Student: The target is a MarR family winged helix-turn-helix transcriptional regulator from an unclassified Bartonella.

Target sequence: MNKNINPMSSFAISLFRAHQALMDCGEAIANKHDMSAARWKFLGALALAQAPLTVPQIAQDMGLTRQAVQRLADEMNELLYVEVHINPIHKRSKLYSLTRLGEELYNRINDDWLKIAEQLQAKFSPQEVSQSINNLDKFCKAFEDLAK

Starting binder: SDVTPEERAEFEAQMEEARRQKRRIRRLVDELERRGMSPSELRQFYKQLARLEEFLRQIESAPPTADVMALLKLFFRAADKFERKVLEALAAQ

Backbone model:
Amino acid sequence: MNKNINPMSSFAISLFRAHQALMDCGEAIANKHDMSAARWKFLGALALAQAPLTVPQIAQDMGLTRQAVQRLADEMNELLYVEVHINPIHKRSKLYSLTRLGEELYNRINDDWLKIAEQLQAKFSPQEVSQSINNLDKFCKAFEDLAK
Amino acid sequence: SDVTPEERAEFEAQMEEARRQKRRIRRLVDELERRGMSPSELRQFYKQLARLEEFLRQIESAPPTADVMALLKLFFRAADKFERKVLEALAAQ
């Protein structure tokens, strides 16, 4: 054994692997509905927000670039899954929400995910899941603080 | 551009109803916390509440044009949906 890997480096490698596995799974689910994982992620941001969102807000929530989100917003609006509203504060920054068709599509895709989520719940205790979320939140906060 | 006195009165009545609903929802979310909902779930409820509250603030700060009045309808739809979600979570506690 030639050298030890720093525990934080091992954590980062595991996080990248987990991210890719989730994206691959999400792509497979979304493709059944003629969607991409990116489009599903975009619909999810709006479905969960409980308010209309701007492109910068969606980008922040989903970890996507503003450019990618703008393209998704235009595409989904053209497909009638997303509607556009004026922004009372900033007229140049539009607000987006799901149409009824968009909500129905999200629910169908999300139902497939929930079947997988139930299988995952059998592999982890509620305590393990909660601790993982807390650790990931702590990790994100630490990096945000170091980037200042 | 300018709104009629009737449109202004209706907007103000709807704004007051929106403020009452927002306060009711906040009390319901605070009750989830008092009942010991897990921190990670609770964080999501407070994030969603904060977004709803910010949306209402944006509407309040704008002149009551027809476009802004239409946003109040969107607010009520989102608020009703969120309130049902909170009530379902309370019932499960």

Tutor: All structures and binding effects here are computed estimates that only experiments could confirm.

Student: In your view, does S40H push the binder's predicted affinity up or down?

Tutor: Neither direction, it seems. S40, in the binder's second helix, only grazes target I133. Histidine rests against it more fully, to no evident benefit, so the starting design remains our template.

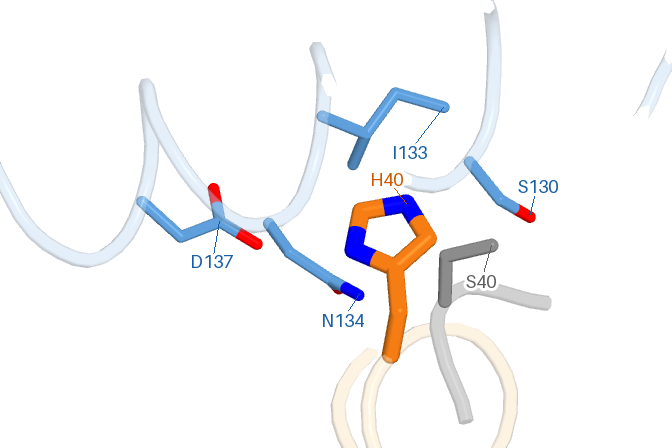
S40H near target I133 and D137, with the old side chain gray, the new one orange and target residues blue. Only one of the repeated predictions is pictured each time, with dashes for its possible hydrogen bonds; the discussion ignores those that don't recur across predictions.

Student: Would V68T with L74N hurt the modelled grip on the target?

Tutor: Yes, severely. In the binder's third helix, V68 brushes target I86, while L74 lies against target P52 and H85. The mutant finds no reliable docking position. Burying polar groups where hydrocarbon sat is probably costly, though we can't divide the blame between the changes.

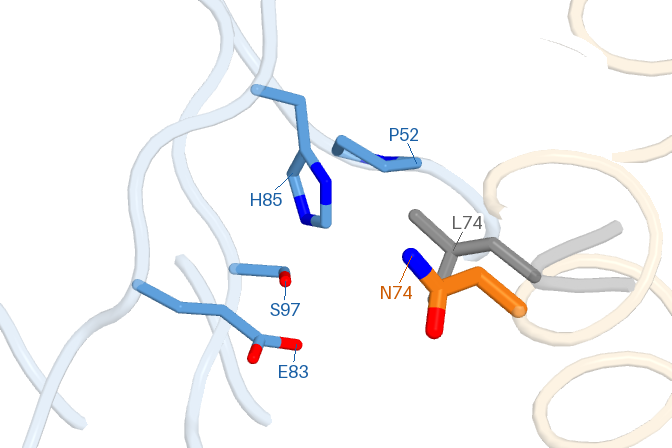
L74N beside target P52, E83, H85 and S97.

Student: Is F55D predicted to help or hurt?

Tutor: It hurts badly. F55, in the second helix, covers A51 and P52 in a target loop, and with aspartate no convincing complex forms. A short, charged side chain presumably can't replace a ring on that nonpolar patch.

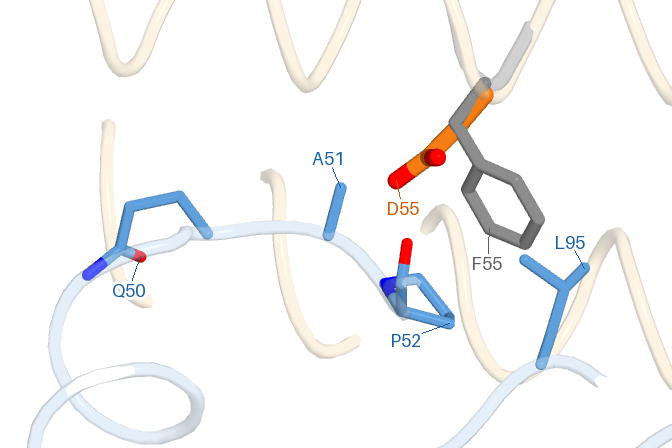
F55D, laid onto the template's pose, with target Q50, A51, P52 and L95.

Student: Is A78F expected to bind better, worse or the same as the template?

Tutor: Better. A78, in the third helix, reaches only target Q50. Phenylalanine keeps that contact and adds target A51, P52 and S97, probably filling space that alanine leaves empty. This mutant becomes the template.

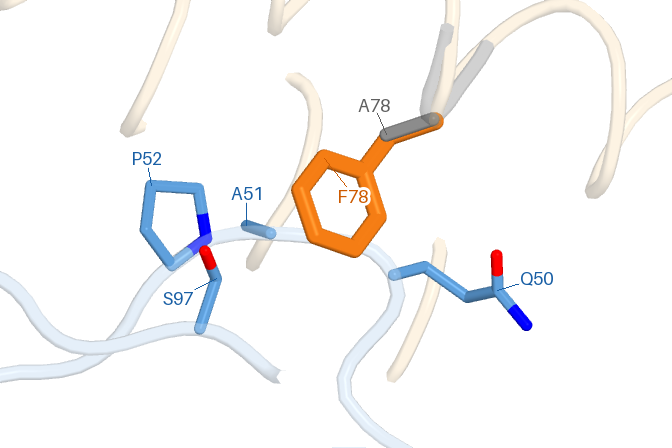
A78F with target Q50, A51, P52 and S97.

Student: Is the binder predicted to be worse after Q14R?

Tutor: No, it binds about the same. Position 14 is in the binder's first helix, where neither glutamine nor arginine makes lasting contact with the target. We keep Q14.

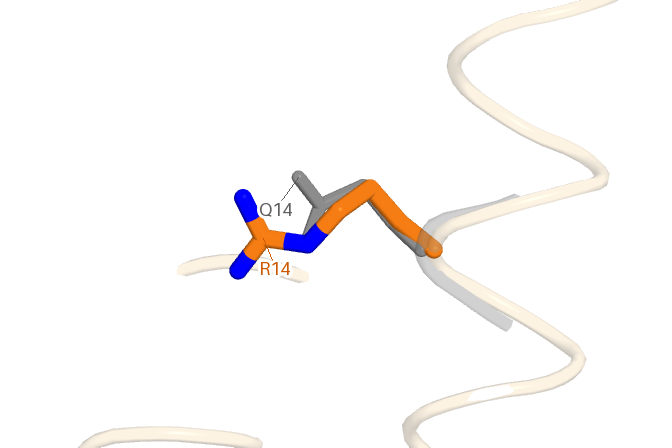
Q14R, with no target residue close enough to draw.

Student: Explain whether S40H gains or loses computed affinity now that F78 is present.

Tutor: Neither; affinity is conserved. Serine already touches target I133 in this template, and histidine does likewise. Binder D67 picks up a contact with target I86, without apparent benefit. S40 stays.

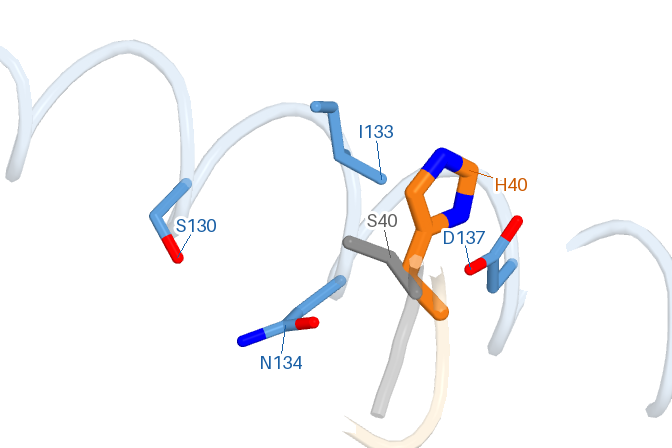
S40H near target S130, I133, N134 and D137.

Student: Which way does Q58I push the predicted affinity?

Tutor: Up. Q58, in the second helix, leans on target I89. Isoleucine engages both I89 and its neighbor P88, and a nonpolar side chain plausibly suits this greasy stretch of loop better than an amide. I58 joins the template.

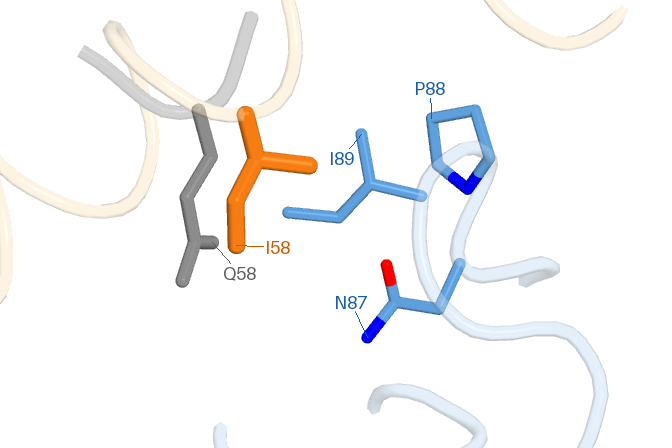
Q58I against target N87, P88 and I89.

Student: Would E54Q with D67E weaken the modelled grip?

Tutor: No, binding should hold steady. In the second helix, E54 has no steady partner, whereas glutamine hydrogen-bonds to target Q57. In the third, the longer E67 settles against target I86, which D67 only skims. These additions bring no net gain, so neither is kept.

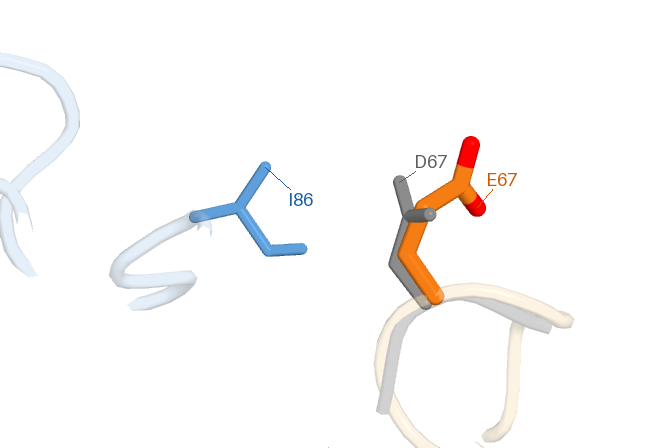
D67E beside target I86.

Student: Does F55Y with F82I help or hurt in the predictions?

Tutor: It hurts. Binder F55 now contacts target P52 and L95, but tyrosine keeps only P52. In the third helix, I82 meets target Q50 just as F82 does. Binder F78 also loses target S97, despite new contacts from binder E54 and K81. Poorer packing around the loop may be responsible, but neither change is isolated.

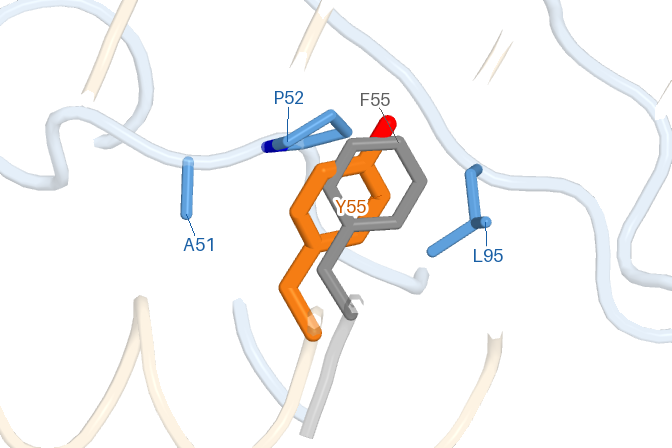
F55Y with target A51, P52 and L95.

Student: Should I58W with K81H bind better, worse or the same?

Tutor: The same, by prediction. Tryptophan spreads beyond target P88 and I89 to T54, N87, H90 and L95. Meanwhile K81, in the third helix, gives up its salt bridge to target E103, and histidine scarcely reaches target Q50. Gains and losses may cancel, or the wider footprint may add little. The template stands.

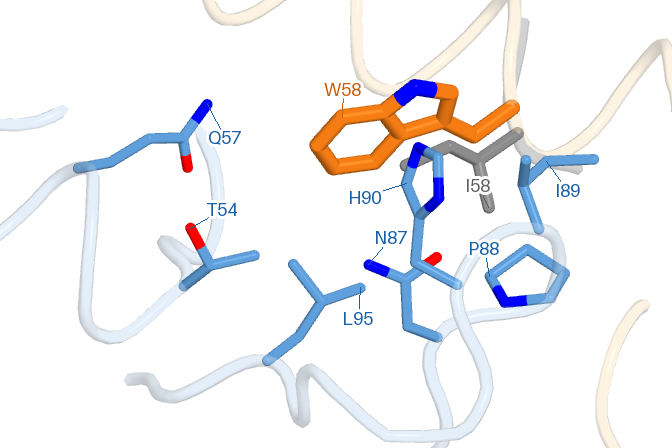
I58W among target T54, N87, P88, I89, H90 and L95.

Student: Is the modelled binding worse after F82L?

Tutor: No, about the same. Leucine lies against target Q50 as phenylalanine does, suggesting that this contact needs no ring. We keep F82.

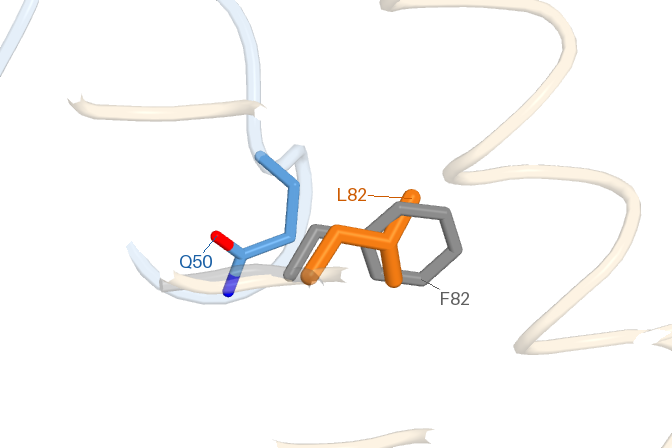
F82L beside target Q50.

Student: Does F55Y with L74I gain or lose predicted affinity?

Tutor: It loses affinity. Tyrosine retains target P52 and L95 and adds A51, while isoleucine retains leucine's partners, target P52 and H85. Binder S61 gains target I89, and binder K81 loses its salt bridge. These contacts don't clearly explain the drop. Both mutants containing F55Y fare worse, which casts suspicion on the hydroxyl, but each carries another change.

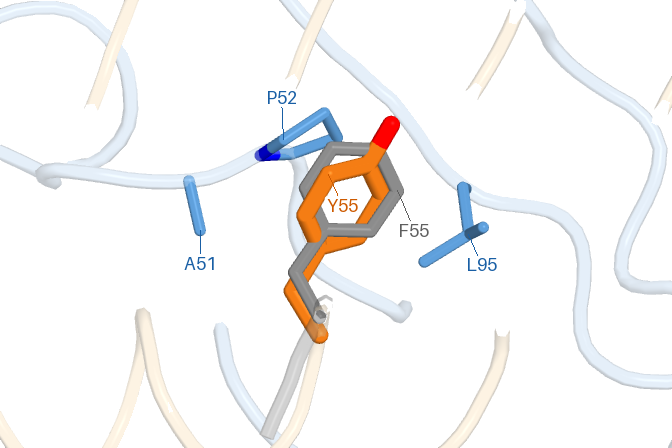
F55Y near target A51, P52 and L95.

Student: What's your view of K81W: expected affinity up or down?

Tutor: Down. Lysine's salt bridge with target E103 gives way to tryptophan resting on target Q50. The mutant containing K81H loses that bridge too and holds steady, so the large ring may itself fit poorly here.

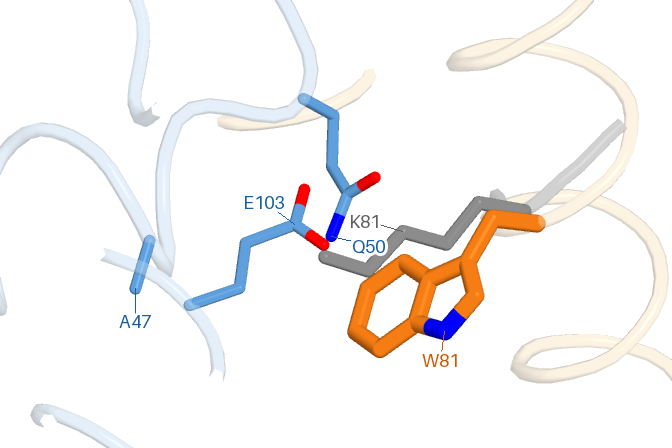
K81W with target A47, Q50 and E103.

Student: Would F82H loosen the predicted grip?

Tutor: No, it should hold steady. Histidine preserves the contact with target Q50, and binder E54 gains a hydrogen bond to target Q57. Position 82 seems to accept polar and nonpolar side chains alike. The template is unchanged.

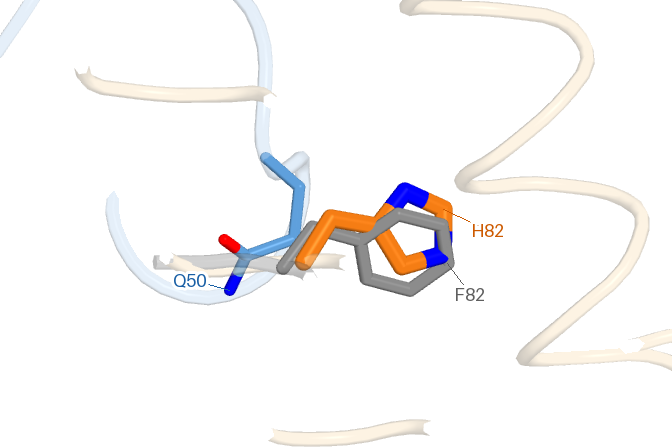
F82H beside target Q50.

Student: Is R51I computed to help or hurt?

Tutor: It hurts. Binder R51, in the second helix, lies along target L53 and forms a salt bridge with target D61. Isoleucine loses both and touches only target A51. The site appears to need arginine's reach and positive charge.

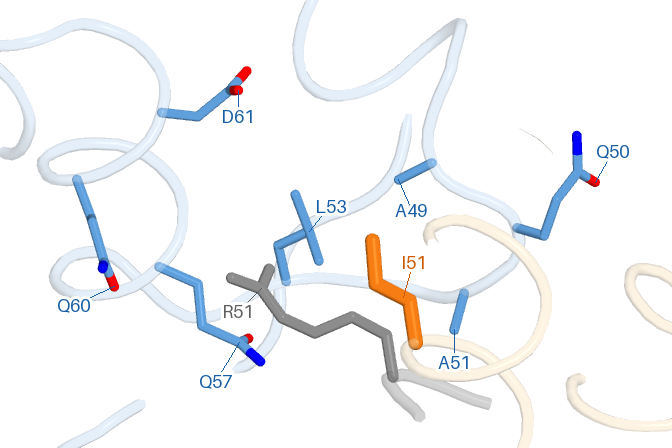
R51I with target A51, L53, Q57 and D61.

Student: Is S61R with K85L predicted to be better, worse or the same?

Tutor: Better. Binder S61, in the second helix, hardly meets target I89, whereas arginine lies against it, perhaps using its long hydrocarbon stem. Binder position 85, in the third helix, only grazes target Q50 as either lysine or leucine.

Nearby contacts also shift. Binder I58 gains target N87, binder Q48 moves its hydrogen bond from the backbone of target L48 to that of Q50, and binder K81 trades its salt bridge for a hydrogen bond to the backbone of target A47. Neither change can be credited alone, and both enter the template.

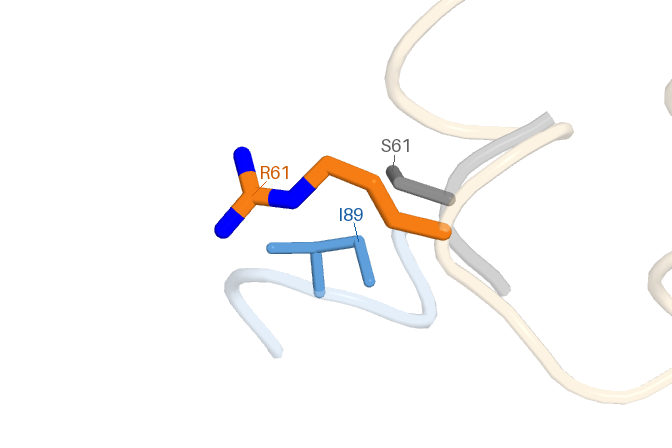
S61R beside target I89.

Student: Which design comes out best overall?

Tutor: The one combining A78F, Q58I, S61R and K85L. It is predicted to bind far better than the starting design, with a confidently modelled interface.

Its sequence is: SDVTPEERAEFEAQMEEARRQKRRIRRLVDELERRGMSPSELRQFYKQLARLEEFLRIIERAPPTADVMALLKLFFRFADKFERLVLEALAAQ

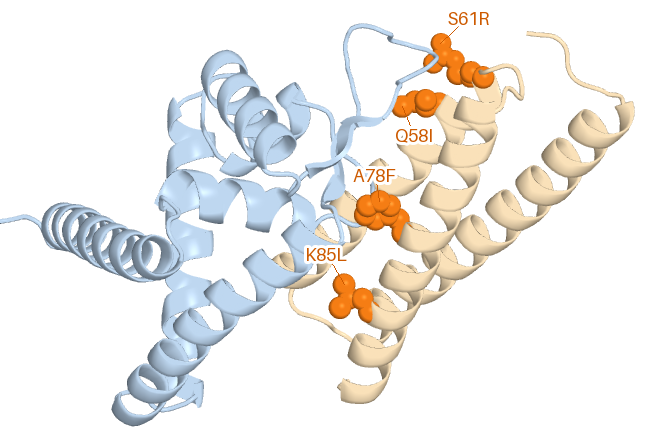
The whole final complex, with the target pale blue, the binder pale orange and side chains that differ from the start as orange spheres.

Student: What does this target want from a binder?

Tutor: The predictions favor nonpolar packing on two target loops. Around target P52, they favor phenylalanine at binder positions 55 and 78, with leucine at 74. Around target P88 and I89, they favor a hydrophobic residue such as isoleucine at 58, supported by binder V68 and L71. Binder R61 and L85 are favored as a pair.

Polar contacts complete the modelled interface: binder R51 and K47 pair with target D61, while binder Q48 and K81 hydrogen-bond to the target's backbone. Binder positions 14, 40 and 82 look tolerant.

The predictions argue against aspartate at 55, isoleucine at 51, tryptophan at 81, and polar residues at 68 and 74 together. Tyrosine at 55 is suspect, though never tried alone.